Side-chain edits in a minibinder directed at a GCN5-related N-acetyltransferase

The starting design was a 75-residue minibinder, modelled with its sheet lying across a helix of the target, a GCN5-related N-acetyltransferase from Rhodobacterales. All structures and binding effects described here were computed, and none was measured.

Target sequence: MQSEAPPIVTLRPSRPADIVAHAKITPSPEIARMYGAGSGDLPSPSPDRSAAWFDWLNSHPFARIIACDDVAVGAVRLHGLNKTDCRARLAIGLFSEADLGHGIGRRAIALTLDHAFTAMALHRVDLRVLAFNTRAIRCYTACGFTHEGTERDAALIDGAFHDDWIMSILSHEHPVAD

Starting design: SLEKRVEEAEKKAREILEKVREEIKGHKKFAISVRYKNKVYEFVLRGNGKLVFVKEGGWRSLDDPDLDYEIRPIN

In silico complex, binder last:
Amino acid sequence: MQSEAPPIVTLRPSRPADIVAHAKITPSPEIARMYGAGSGDLPSPSPDRSAAWFDWLNSHPFARIIACDDVAVGAVRLHGLNKTDCRARLAIGLFSEADLGHGIGRRAIALTLDHAFTAMALHRVDLRVLAFNTRAIRCYTACGFTHEGTERDAALIDGAFHDDWIMSILSHEHPVAD
Amino acid sequence: SLEKRVEEAEKKAREILEKVREEIKGHKKFAISVRYKNKVYEFVLRGNGKLVFVKEGGWRSLDDPDLDYEIRPIN
Repeated sequence: MQSEAPPIVTLRPSRPADIVAHAKITPSPEIARMYGAGSGDLPSPSPDRSAAWFDWLNSHPFARIIACDDVAVGAVRLHGLNKTDCRARLAIGLFSEADLGHGIGRRAIALTLDHAFTAMALHRVDLRVLAFNTRAIRCYTACGFTHEGTERDAALIDGAFHDDWIMSILSHEHPVAD
Repeated sequence: SLEKRVEEAEKKAREILEKVREEIKGHKKFAISVRYKNKVYEFVLRGNGKLVFVKEGGWRSLDDPDLDYEIRPIN
């Protein structure tokens, strides 16, 4: 008899073993398109690219591996940090389509916002999301992000123009764990 | 093609790195984001001087629309 408990989602610093895990990912055209890649624009996996990805991730003011039962399933980062205006931009990605739709992203975002609004003393976190990425928009909305505006025809993907949504959350809008 | 866009973005990244040589002196590894044709190209400059392409990102990958690049040291 096995319990089907929900996976435990944690954020942790990257570590060298994550390079190997990243190198094993089969690129997903669906995931890549949700981040604005064209159908022919998937770079081939390679150990050099995964090591560069690891270093690139660690260049951000805040970046974490999303772990699900201790297995790396994605990464989340804050970029565009403006300490004077107390704001940053959030970007998140899961490695595999199999991990979509299980609440992993929502948990990872919530943990990131906890850190942003406490340890980093930010007031505002925002993001950009393609208007057709309804899964991500529902996830951000469930996390408390508000649609703030639309950058019309801001992305050209496979010869077609698409809108980018601006979504944001303010510190008082995020429930803080006691 | 992605390959051609990456080649051109890499040329721009190398020009930028040469211009800022003194500012980055004392560090050997960097992430560099370069805007080219309304996309952002992410590279890592490794300790051996090799630029390795990481990913192509949308225009939104650099916050300030007037910035053409960003360089971040890696510890």

Binder residues V44, V52 and V54 formed a nonpolar patch against the target helix bearing A52, W53 and W56. Around this patch, binder R5, K50 and K29 paired with target D41, D48 and D55, respectively. A binder loop carrying R60 and D63 reached a second area, where target strands presented R89, R128 and D164.

1. V54→Q merited a look because it was predicted to impair binding severely. Binder V54 had rested against target A52, W53 and W56, whereas the glutamine variant could not be placed on the target with confidence. A longer side chain ending in a polar amide probably suited this largely nonpolar surface poorly. The starting design was retained.

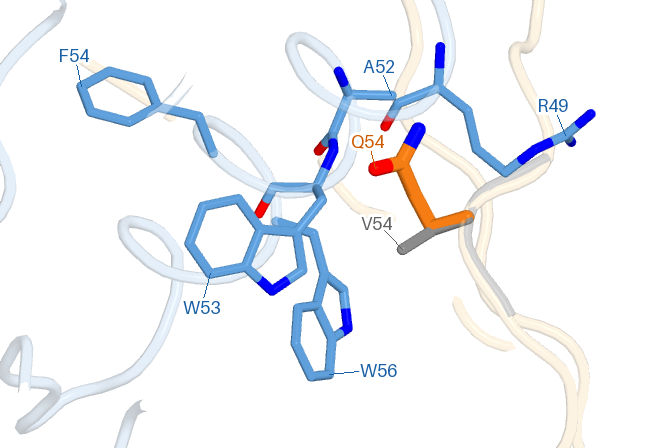
V54→Q laid onto the earlier design's pose, with the old side chain in gray, the new one in orange, and target residues including A52, W53 and W56 in blue. The close-ups each come from a single predicted structure, whose polar contacts are dashed; some don't hold up in repeat predictions, and the text doesn't count them.

2. The next design combined R5→H and V54→L. Relative to the best design so far, its predicted affinity was greatly lowered. Binder R5 had formed a salt bridge with target D41 and V54 had met the target helix, but no reliable binding mode emerged after the edits. Histidine is mostly uncharged at neutral pH, and leucine is larger than valine and branches differently. Either change could have been responsible, and neither was kept.

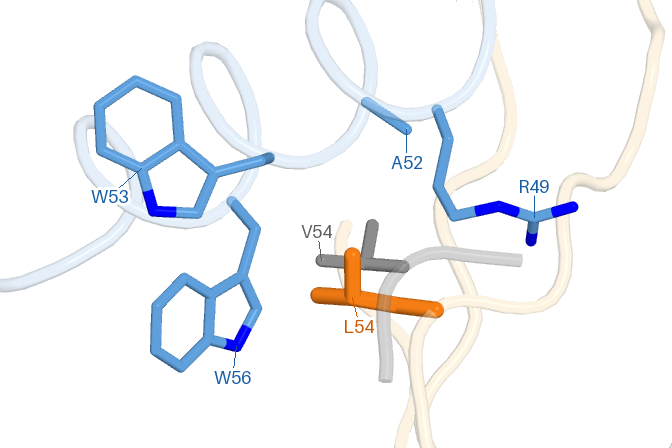
V54→L beside target R49, A52, W53 and W56.

3. The variant with R5→E and I74→Y underperformed the best design so far in predicted binding. In the binder's first helix, E5 made no lasting contact in place of the bridge to target D41, as might be expected from a charge reversal. Near the binder's end, Y74 kept isoleucine's contact with target D55, added a hydrogen bond to it and reached target S59, while binder K29 lost its bridge to D55. The lost charge pairs may have outweighed the gains, and both edits were dropped.

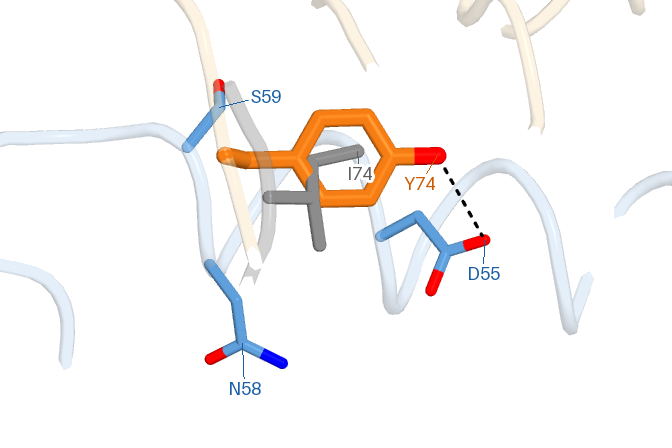
I74→Y with target D55, N58 and S59.

4. With F53→M and V54→I, modelled binding weakened sharply. In the binder's third strand, position 53 exchanged packing against target P43 for a backbone hydrogen bond to target R49, while I54 touched the same residues as valine had. Elsewhere, binder L2, V44 and K55 lost contact with target P43, D55 and W56, respectively, although binder R72 and I74 gained contacts near the end of the target helix. This suggested a shift in how the sheet sat, which could not be assigned to either edit alone. Both were discarded.

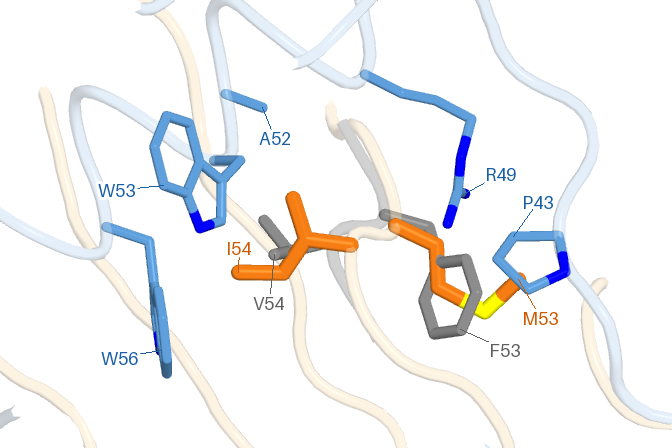
F53→M and V54→I among target P43, R49, A52, W53 and W56.

5. Incorporating L2→R and R60→D was predicted to reduce affinity greatly. Binder R2 gained a salt bridge to target D41, but both it and binder F53 lost contact with target P43. In the binder loop, D60 kept the backbone hydrogen bond to target R89 and formed a bridge to target R128 in place of arginine's bridge to target D164. It also brought negative charge close to target E151 and D164. Repulsion there, or the lost packing at P43, could have explained the decline, and neither edit was adopted.

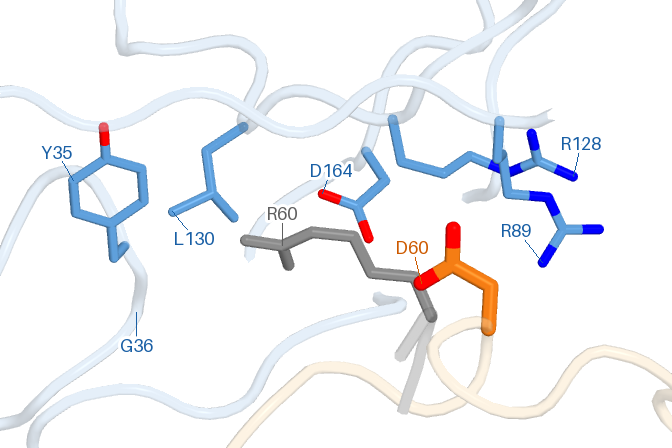
R60→D with target residues including R89, R128 and D164.

6. R5→A deserved attention because it impaired predicted binding. Alanine made no persistent contact where the binder's arginine had paired with target D41. Since this edit stood alone, it supported a useful role for that salt bridge, whose loss may also have contributed in designs 2 and 3. Arginine was retained.

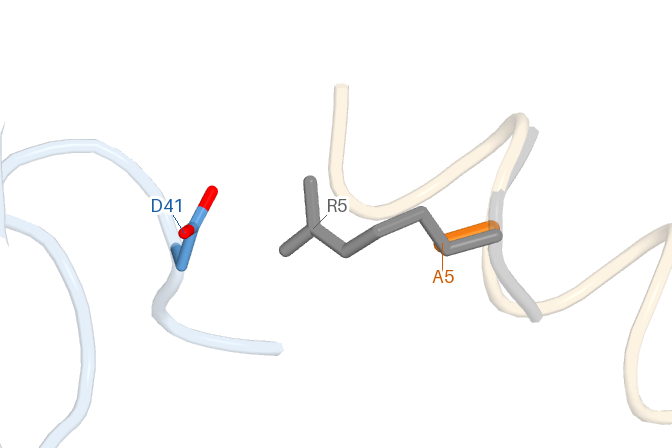
R5→A opposite target D41.

7. Another design paired L2→S with I74→L. Its computed affinity fell far below that of the best design so far. Binder S2 still touched target D41 but no longer reached P43, whose ring offers a natural partner for leucine. Binder L74 contacted target S59 as well as D55, and the bridge from binder K29 to D55 again disappeared. Either loss could have mattered, and both edits were set aside.

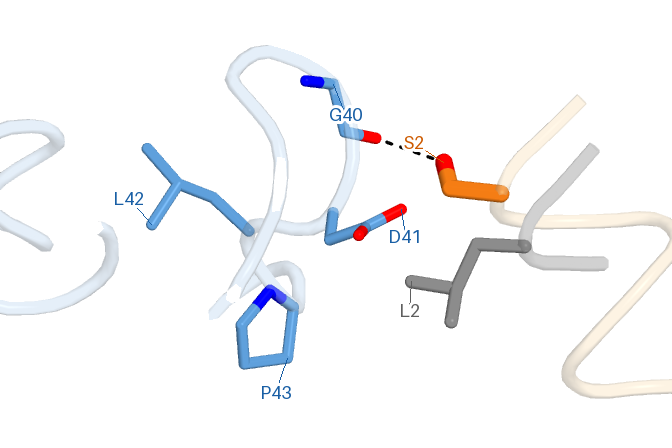
L2→S alongside target G40, D41, L42 and P43.

8. The variant carrying L2→Y and V44→Y trailed the best design so far by a wide margin in predicted binding. Binder L2 had lain against target D41 and P43, and binder V44, in the second strand, against target A52, D55 and W56. With two large aromatic side chains in their place, no dependable arrangement of the complex was found. This design could not separate the two effects and was not carried forward.

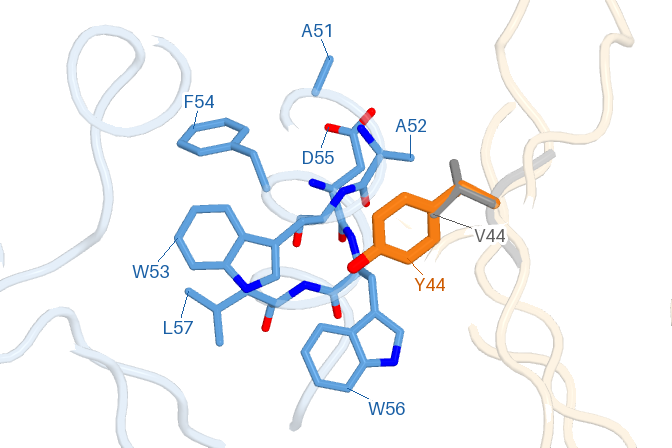
V44→Y laid onto the earlier design's pose, with target residues including A52, D55 and W56.

9. With V44→Y alone, predicted binding weakened drastically. The binder's position on the target was again uncertain, so this edit was sufficient for a large loss without L2→Y. Tyrosine was probably too bulky for the space that valine occupied against target A52, D55 and W56. The starting design remained the best so far.

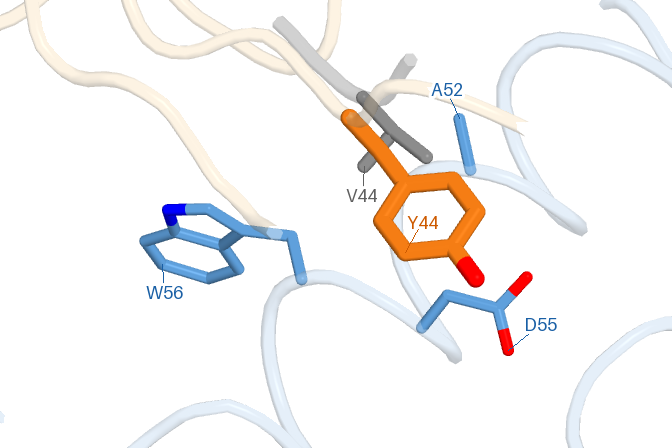
V44→Y next to target A52, D55 and W56.

10. Introducing D63→N and R72→K reduced the computed affinity. Binder N63 stayed against target G80 and hydrogen-bonded to its backbone, but lacked aspartate's salt bridge to target R89. In the binder's fourth strand, K72 only grazed target S59, where arginine had packed and bonded to both side chain and backbone. Lysine may have been unable to reproduce the reach and multiple hydrogen bonds of arginine, although the effects of the edits were not separated. Neither was kept.

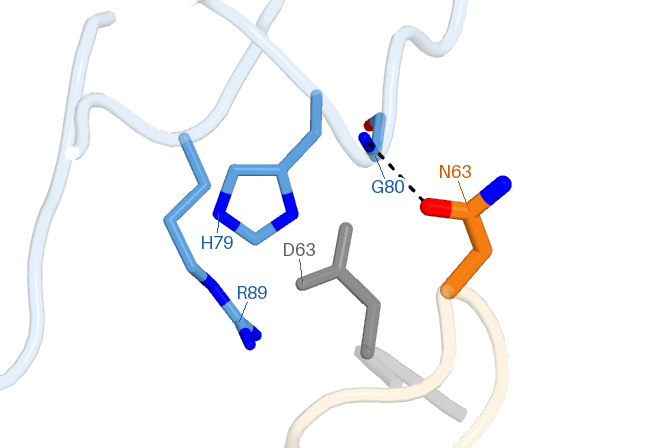
D63→N near target H79, G80 and R89.

11. R60→S merited a look because it was predicted to improve binding. Binder S60 preserved the backbone hydrogen bond to target R89 and the packing against target R128, while a hydrogen bond replaced the salt bridge to target D164. New hydrogen bonds involving backbone atoms also linked binder L2, N38 and G58 to target D41, A154 and Y35, respectively. A small neutral hydroxyl plausibly suited this area of mixed charge, where either arginine or aspartate would have like-charged neighbours. This became the best design so far.

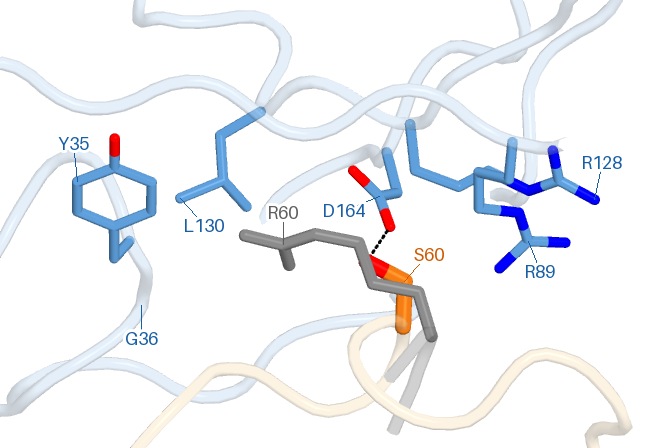
R60→S with target residues including Y35, R89, R128 and D164.

12. N38→M was then made on that background. Relative to the best design so far, predicted affinity was neither clearly raised nor lowered. This binder loop position gave up a hydrogen bond to the backbone of target A154 and instead nestled against target A154, A155 and F161. Binder L2 also lost its backbone bond to target D41. The added nonpolar contact appeared roughly to offset the polar losses, and N38 was retained.

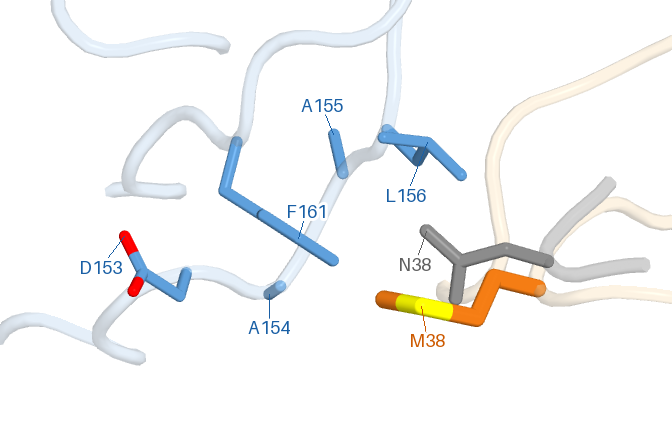
N38→M beside target residues including A154, A155 and F161.

13. The variant with R46→Y and I74→V outperformed the best design so far in predicted binding. In that earlier design, R46 on the binder's second strand had formed a salt bridge with target D55; tyrosine both hydrogen-bonded to D55 and packed against it. The smaller binder V74 kept contact with D55 but released target S59. Binder L2 and N38 lost their hydrogen bonds to target D41 and A154, and binder V52 left target D48. Tyrosine's combination of ring and hydroxyl may have fitted the helix better, but neither edit was tested alone. Both were carried forward with R60→S.

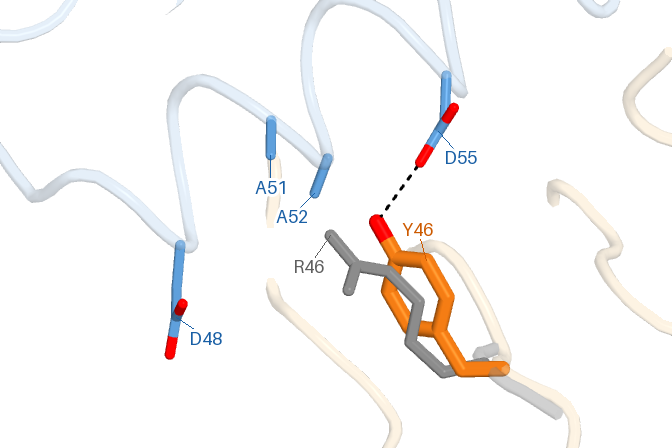
R46→Y facing target D48, A51, A52 and D55.

14. With K55→M and D63→A, modelled binding improved. Binder M55 preserved lysine's packing against target W56 without placing positive charge near target R77. Binder D63 had by then been contacting target H79 and G80 as well as bridging to target R89; alanine instead lay against R89 and made a backbone hydrogen bond to it. Binder V52 regained target D48, and binder R72 regained its bond to the backbone of target S59. Relief of repulsion and a reseated loop were both plausible causes, and the two edits joined the best design so far.

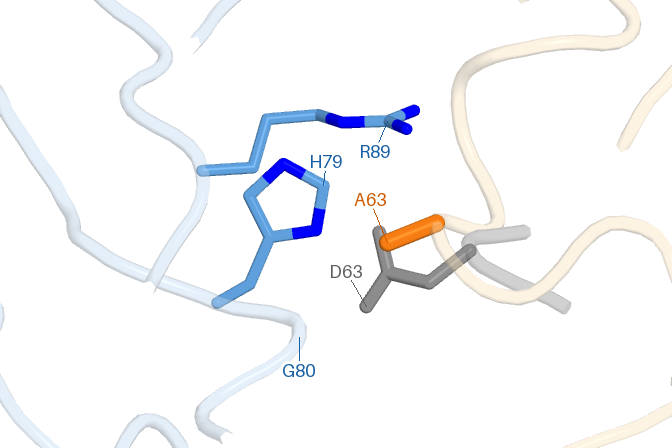
D63→A near target H79, G80 and R89.

15. Incorporating W59→K left predicted affinity about the same. In this binder loop position, tryptophan and lysine alike only brushed target A154, which probably explained the tolerance of such different side chains. Binder V52 lost its contact with target D48, and binder A63 and R72 each lost a hydrogen bond, without evident cost. The edit was not adopted.

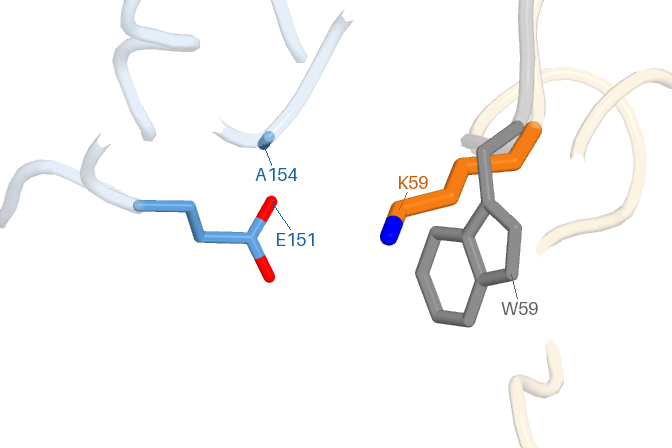
W59→K with target E151 and A154.

The best design overall was design 14, which carried R46→Y, K55→M, R60→S, D63→A and I74→V. It was predicted to bind far better than the starting design, and its interface was modelled with confidence.

Final design: SLEKRVEEAEKKAREILEKVREEIKGHKKFAISVRYKNKVYEFVLYGNGKLVFVMEGGWSSLADPDLDYEIRPVN

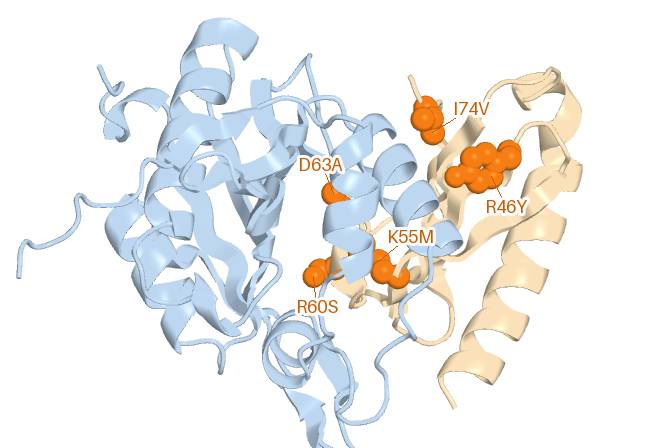
The whole final complex, with the target in pale blue, the binder in pale orange and the side chains that differ from the start as orange spheres.

Taken together, the predictions favoured compact nonpolar side chains at binder positions 44 and 54, against the target helix around A52 and W56. Valine served at both, whereas tyrosine at 44 and glutamine at 54 were very costly, and even leucine or isoleucine at 54 fared badly alongside other edits. Around this core, the predictions favoured binder R5 opposite target D41 and a small, neutral hydrogen-bonding residue at binder position 60, beside target R128 and D164. Paired edits gave less direct support for keeping binder L2 and F53 against target P43 and binder R72 against target S59, and for adopting Y46 with V74 and M55 with A63. Binder positions 38 and 59 each tolerated the one replacement tried. The features to avoid, on these predictions, were added bulk or polarity in the core, loss of the charge pairs flanking it, and charges placed beside like charges on the target.